Designing a minibinder against an EthD domain-containing protein

The target is an EthD domain-containing protein from Burkholderiales.

Target sequence: MVFAGEGILISSMEVRPDEEADFNEWFDREHLAERVAIPGFLEARRYESVGVPTRYLQIYNTTRFDVLNGAPYRAALANQTEWSDHHISRFIAPTRVVGRLVHSAGVARGVAVALMRLRPSGDPAMMPALAGVLEVLDQPGTASIHFVEADAGLSRPVTADSGYVGSEDCYVLIECTSEAAAGKIIARLGAPVEKYGELIDGRVFRYRMDIGASALAAR

Starting minibinder: MRRRPRSPDDLTPREFFRLAVEFLRIMEREIERLGARTPEEKRAILEEVHRDLRREVERRRRRRRRRR

Predicted complex (target, then binder):
């Protein structure tokens, strides 16, 4: 299975170009491993957008949703390293989503992800757009599709300028075998979704790296 | 095509999302049960499930109207 646990944490940000090399060194060498080492975290994956300015995306998976409201996680947030404080305070347009994986289709991961953040209208006319998501699974280059329901309370901003996460926002993650396949999915699904709901963001991210908890335990 | 105004009887986006996900699970099970492989076979199942979901959405809207 692509995600073995119920809990999903999605973080995304841009950074100043002159901070970018050190930001990636910090995330790649210290920060991601610190988070995955927290009890109940299973893994994390980092991605970067294919357009400019570059936007970074991290997807964490936890065994259960309540790990993301647990004392070990809260302690980690309260006791950041100086390097972490430096970068976190400087994120540009950060977003943070704490949510539940409510459904998945397909069993494979890819090298790119299409991330769609949307707010459905609740209008039944929106059904053709949402039902079409599973048809995308048969499209060449689609590896898997994942549906995430955000928890607005736990998805509080990281900084004062953080993006708002509405209590009714939904996320669809589509793992793809190429950036081109992910781009076609955004183009295919974007217009139907906009007709019947609100597409807040739809972007393609390419895979950068990951860390699994099992690799940390074997050390 | 214009976006329809939101009715107070409509399901909330969260309610609709959860219901839609439930019906997608039903569609996946039906595809597997029937051994559907071609786009035409899958579309027939999709249309049936979509009709059922539409009926369920309307049933819940009627319940909401009665409680008002």
């Amino acid at each position: 299975m692509v995600f073995a646990g119920e809990g999903i944490l999605i973080s995304s940000m841009e950074v100043r170009p002159d901070e970018e090399a050190d930001f990636n060194e910090w995330f790649d060498r210290e920060h991601l491993a610190e988070r995955v080492a927290i009890p109940g975290f299973l893994e994390a994956r980092r991605y970067e957008s294919v357009g400019v300015p570059t936007r970074y995306l991290q997807i964490y998976n936890t065994t259960r949703f309540d790990v993301l409201n647990g004392a070990p996680y809260r302690a980690a947030l309260a006791n950041q390293t100086e390097w972490s404080d430096h970068h976190i305070s400087r994120f540009i347009a950060p977003t943070r989503v704490v949510g539940r994986l409510v459904h998945s289709a397909g069993v494979a991961r890819g090298v790119a992800v299409a991330l769609m953040r949307l707010r459905p209208s609740g209008d039944p006319a929106m059904m053709p757009a949402l039902a079409g998501v599973l048809e995308v699974l048969d499209q060449p280059g689609t590896a898997s599709i994942h549906f995430v329901e955000a928890d607005a309370g736990l998805s509080r901003p990281v900084t004062a300028d953080s993006g708002y996460v509405g209590s009714e926002d939904c996320y669809v993650l589509i793992e793809c075998t190429s950036e081109a396949a992910a781009g076609k999915i955004i183009a295919r699904l974007g217009a139907p979704v906009e007709k019947y709901g609100e597409l807040i963001d739809g972007r393609v991210f390419r895979y950068r790296m990951d860390i699994g908890a099992s690799a940390l335990a074997a050390r | 095509m214009r976006r329809r105004p939101r009715s107070p009887d409509d399901l909330t986006p969260r309610e609709f999302f959860r219901l839609a996900v439930e019906f997608l699970r039903i569609m996946e099970r039906e595809i597997e049960r029937l051994g559907a492989r071609t786009p035409e076979e899958k579309r027939a199942i999709l249309e049936e499930v979509h009709r059922d979901l539409r009926r369920e959405v309307e049933r819940r809207r009627r319940r909401r109207r009665r409680r008002r």

Every structure and outcome here is a computational prediction, and none comes from an experiment.

How does a mutant with R to Y at position 4 and D to S at position 52 compare with the start? The binder's R4, in a loop, only grazes target D123, while D52, in its second helix, has no stable contact.

Result: Predicted binding is equivalent. Y4 merely brushes target S121 and D123, and S52 finds no partner either. Neither substitution is kept.

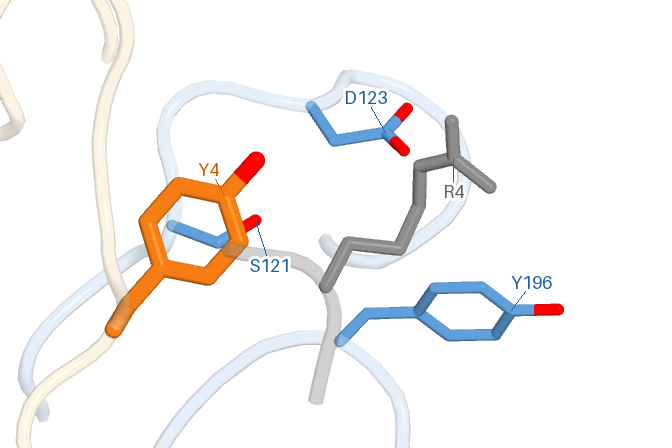
R to Y at binder position 4 near target S121 and D123, with the old binder overlaid on the new pose, the old side chain gray, the new one orange and target residues blue. Dashes in these pictures mark polar contacts in a single prediction; only those that persist from model to model count as bonds in the text.

Is complex formation favoured or disfavoured by V to L at position 21? This valine, in the binder's first helix, sits against target V102, H103 and F147.

Result: Neither; predicted formation is about the same. Leucine keeps V102 and F147 but loses H103, and binder F17 loses target E149. The extra carbon seems to fit without adding anything, so valine stays.

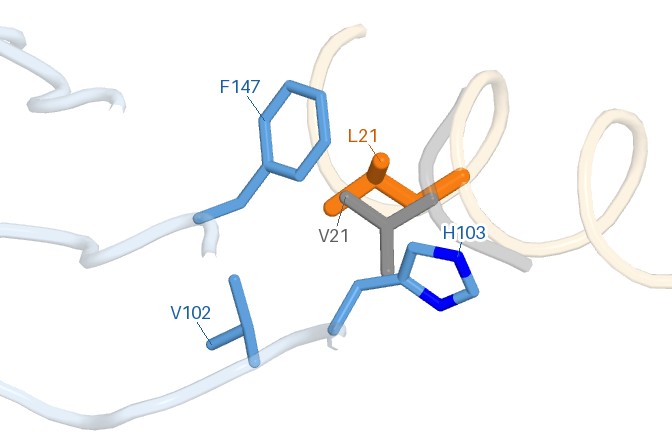
V to L at binder position 21, with target V102, H103 and F147.

Is a mutant with P to V at position 13 and R to V at position 14 worth pursuing? Both lie early in the first helix. P13 touches target E168, and R14 forms a salt bridge with target E149 and a hydrogen bond to the A150 backbone.

Result: No, it is predicted to bind worse. The model cannot place it reliably. Valine offers no side-chain hydrogen bonds and is a mediocre helix former, but either substitution could be responsible, and both are dropped.

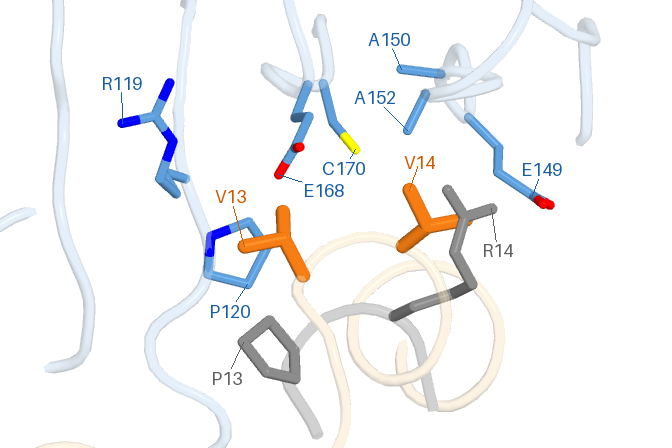
P to V and R to V at binder positions 13 and 14, with target E149, A150 and E168.

Do R to N at position 3 and P to H at position 13 cost us anything? The binder's loop residue R3 just reaches target E198, and P13 rests against target E168.

Result: No cost; predicted binding holds. N3 has no lasting contact, while H13 meets target R119, P120, S121 and E168, hydrogen bonding to E168 and the P120 backbone. The added contacts bring no clear gain, so the starting design remains the current lead.

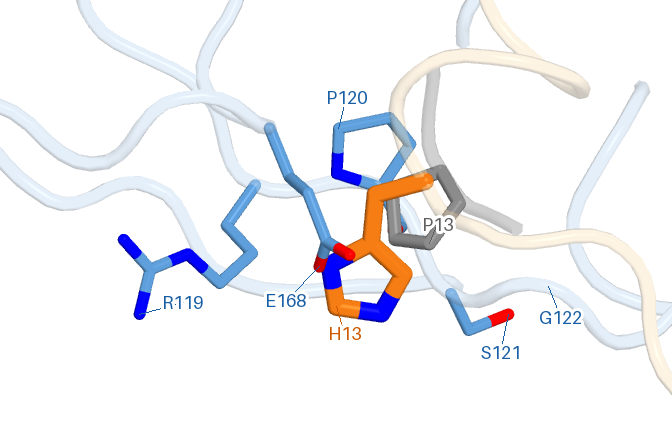
P to H at binder position 13, with target R119, P120, S121 and E168.

Is binding impaired by R to W at position 6 and L to F at position 53? In the binder's loop, R6 hydrogen bonds to the backbone of target S121. In its second helix, L53 touches target M127.

Result: Not at all; predicted binding is enhanced. W6 has no settled contact, but F53 spans target P124 and M127, and binder F23 and V49 also close in on M127. An aromatic ring plausibly covers this nonpolar patch better than leucine, though the two substitutions cannot be credited separately. This mutant becomes the current lead.

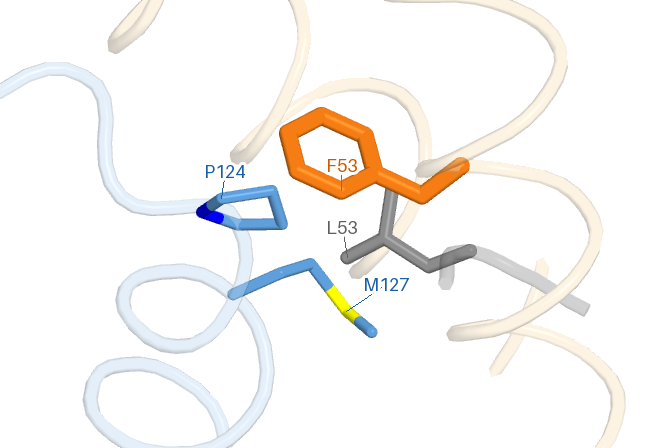
L to F at binder position 53, with target P124 and M127.

Does F to W at position 17 make a better, worse or equivalent binder? This first-helix phenylalanine nestles among target P120, M126, F147, E149 and C170.

Result: A worse binder, by prediction. Tryptophan picks up L130 but gives up P120 and M126, and binder P13, L46 and V49 each lose a contact. The larger ring probably shifts how the helices sit, so phenylalanine stays.

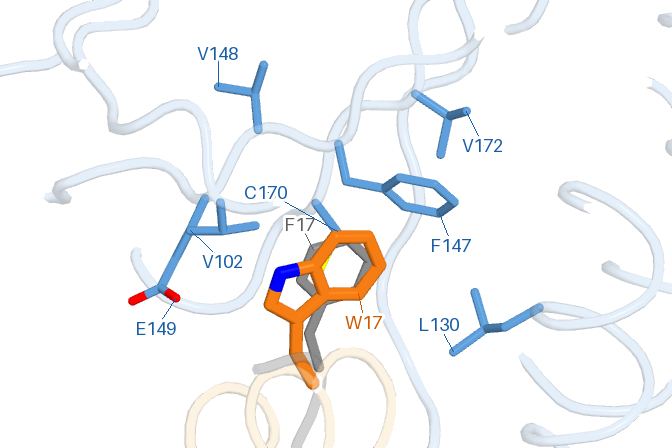
F to W at binder position 17, with target L130, F147, E149 and C170.

Is complex formation favoured or disfavoured by R to Y at position 4, this time alone? In the current lead, this loop arginine has no consistent contact with the target.

Result: Favoured, in the model. Y4 lies along target R119, P120 and S121 and hydrogen bonds to the backbones of the last two. Binder W6 now reaches target S121 and G122, and binder R61 bonds to the G122 backbone. The tyrosine may help settle the loop against the target. It showed no benefit alongside S52 in the starting design, so context appears to matter. Y4 joins the current lead.

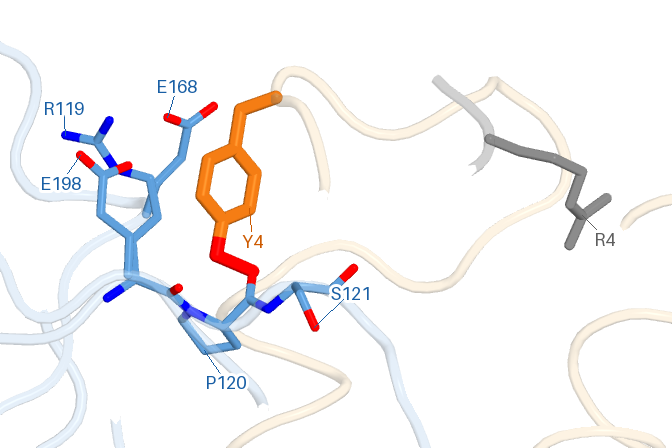
R to Y at binder position 4, with the old binder overlaid on the new pose, near target R119, P120 and S121.

Is a mutant with R to Y at position 2 and V to P at position 21 worth pursuing? The binder's loop residue R2 skims target S121, and V21 meets target V102, H103 and F147.

Result: No, it is predicted to bind far worse. No dependable pose emerges. Proline in the middle of a helix breaks backbone hydrogen bonding, which makes it the likelier cause, although it was not tried alone. Both are discarded.

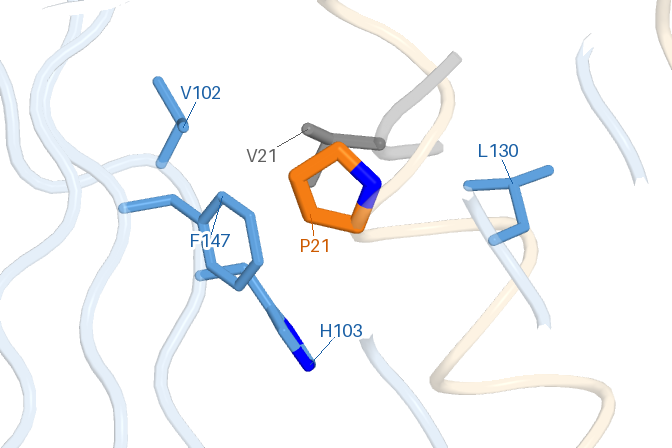
V to P at binder position 21, with target V102, H103 and F147.

Does R to Q at position 14 cost us anything? The arginine lies against target E149 and forms a salt bridge with it.

Result: No, it gains predicted binding. Glutamine still touches E149 and hydrogen bonds to the backbone of target S167. Binder R18 now rests against E149 too, and F17 regains target P120. A neutral polar side chain may fit this edge better than a long charged one. Q14 is carried forward.

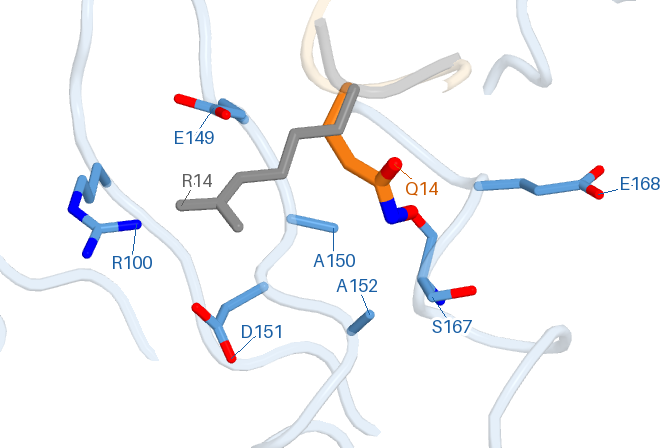
R to Q at binder position 14, with target E149, S167 and E168.

Is binding impaired by Q to L at position 14? The glutamine contacts target E149 and bonds to the S167 backbone.

Result: Yes, predicted binding is severely impaired. Leucine touches target A150 and E168 instead and makes no hydrogen bond. Since it is close to glutamine in size, the loss suggests that this position needs a polar tip. Q14 stays.

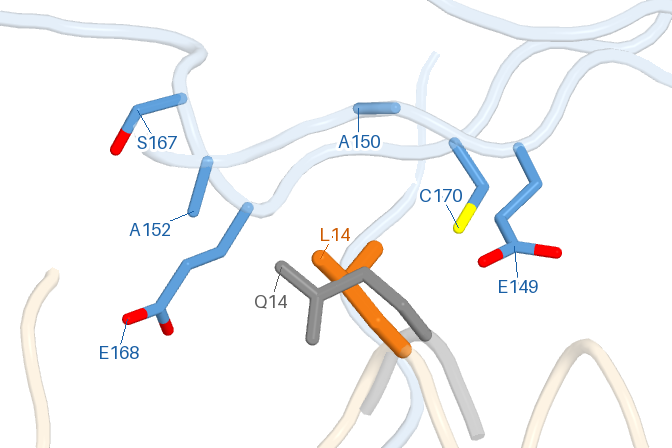
Q to L at binder position 14, with target E149, A150, S167 and E168.

How does a mutant with F to W at position 23 and L to I at position 24 compare with the current lead? In the first helix, F23 touches target M127, and L24 fits against target L130, A131 and F147.

Result: It is predicted to be a much worse binder. W23 keeps M127 and I24 trades A131 for L134, while binder L46 and V49 lose M127. A bulkier ring or a branch near the backbone could disturb the fit of both helices around that methionine. Neither is kept.

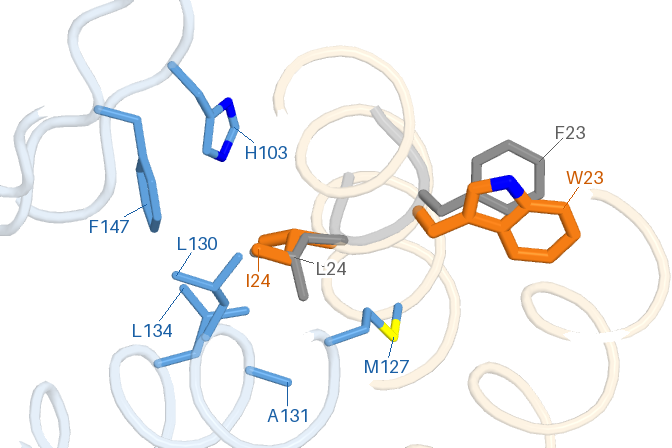
F to W and L to I at binder positions 23 and 24, with target M127, L130, A131, L134 and F147.

Is complex formation favoured or disfavoured by R to I at position 3 and E to K at position 28? The binder's R3 has no regular partner. E28, in the first helix, hydrogen bonds to target H103 and touches L134.

Result: Strongly disfavoured, in the model. I3 makes no stable contact, and K28 only brushes target H103, A105 and L134. Lysine cannot accept a hydrogen bond as glutamate does, a plausible explanation, though I3 may contribute. The current lead is unchanged.

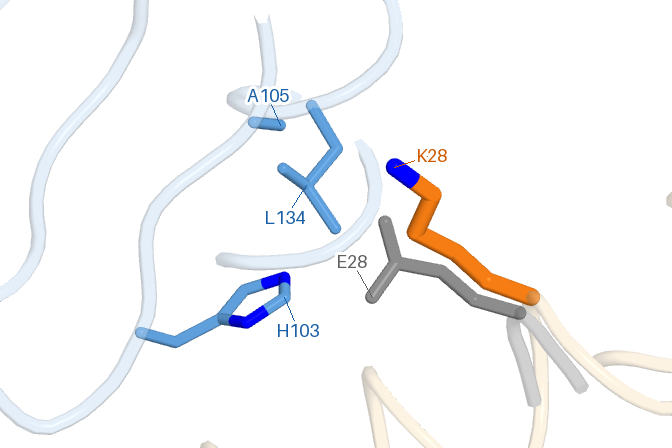
E to K at binder position 28, with target H103, A105 and L134.

Is a mutant with R to K at position 25 and H to Y at position 50 worth pursuing? R25, in the first helix, leans on target H103. H50, in the second, touches target M127 and P128 and bonds to the P124 backbone.

Result: Yes, it is predicted to bind better. K25 keeps H103 and adds a hydrogen bond to the target's V102 backbone. Y50 covers P124, A125, M127 and P128 and bonds to the A125 backbone. Its longer ring seems well suited to the start of this target helix, but either substitution may supply the gain. Both enter the current lead.

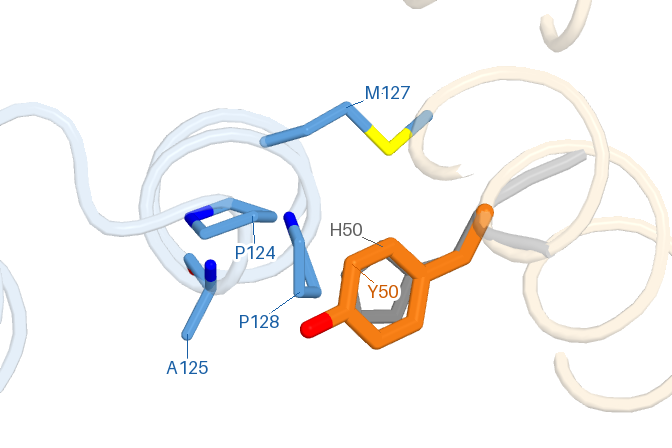
H to Y at binder position 50, with target P124, A125, M127 and P128.

Do Q to Y at position 14 and V to Y at position 21 cost us anything? Q14 now touches target E168 and bonds to its backbone, while V21 still sits against target V102, H103 and F147.

Result: Yes, predicted binding falls sharply. The model finds no convincing arrangement. Tyrosine may be too bulky at either site, and both substitutions are dropped.

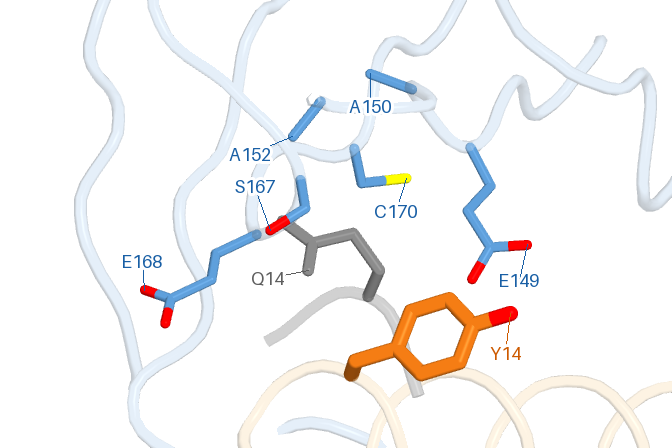
Q to Y at binder position 14, with target E149, S167 and E168.

Is binding impaired by Q to N at position 14 and L to K at position 24? Q14 bonds to the target's E168 backbone, and L24 is surrounded by target M127, L130, A131, L134 and F147.

Result: Yes, heavily, by prediction. The pose is too uncertain to interpret. Burying a charge among nonpolar residues is usually costly, and the shorter asparagine may also miss its hydrogen bond. Neither is retained.

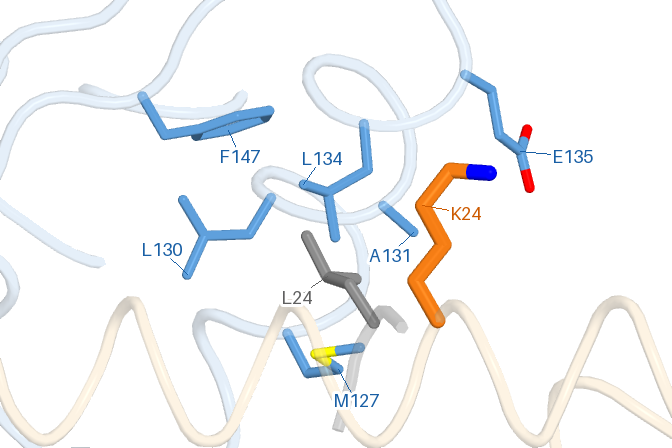
L to K at binder position 24, with target M127, L130, A131, L134 and F147.

Does E to D at position 15 make a better, worse or equivalent binder? This first-helix glutamate has no persistent contact with the target.

Result: A far worse binder, in the model. D15 places its negative charge near target E149, and binder Q14, F23 and Y50 each lose an interaction. Repulsion and aspartate's weaker taste for helices may both matter, but the contacts do not fully explain so large a drop. E15 stays.

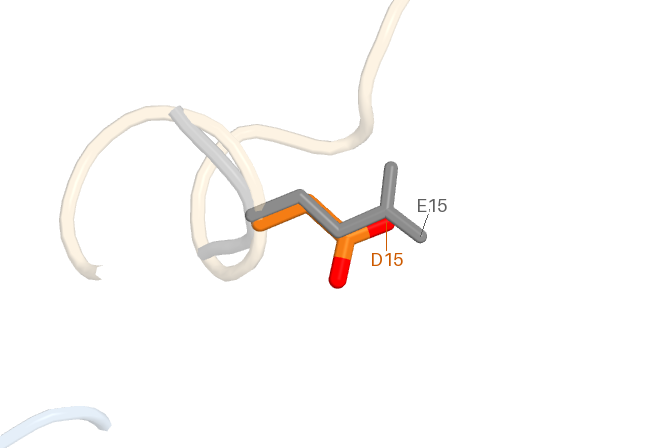
E to D at binder position 15, with no target residue close enough to be drawn.

The best design overall carries Y4, W6, Q14, K25, Y50 and F53. It has a confidently modelled interface and is predicted to bind far better than the start.

Final sequence: MRRYPWSPDDLTPQEFFRLAVEFLKIMEREIERLGARTPEEKRAILEEVYRDFRREVERRRRRRRRRR

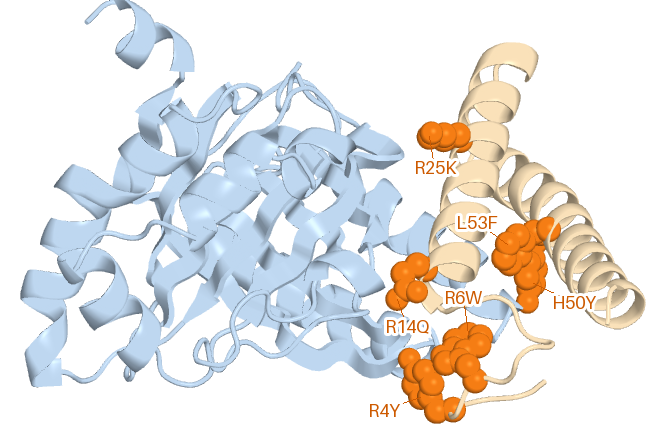
The final complex, with the target pale blue, the binder pale orange and side chains that differ from the start as orange spheres.

For this target, the predictions favor a nonpolar core of well-matched shapes: phenylalanine at binder position 17, valine or leucine at 21 and leucine at 24, all meeting target F147. Binder F23, L46, V49 and the aromatic Y50 and F53 gather around target M127. In the binder's loop, W6 covers target P120 to G122, and tyrosine is favored at 4, though it has no steady contact in the final model.

At the rim, they favor polar side chains: glutamine at 14 for the backbone around target E168, R18 for E149, and K25 and E28 for V102 and H103. They argue against tryptophan at 17, leucine at 14 and aspartate at 15. With less certainty, since these came in pairs, they also warn against proline or tyrosine at 21, tryptophan at 23, isoleucine or lysine at 24, and lysine at 28.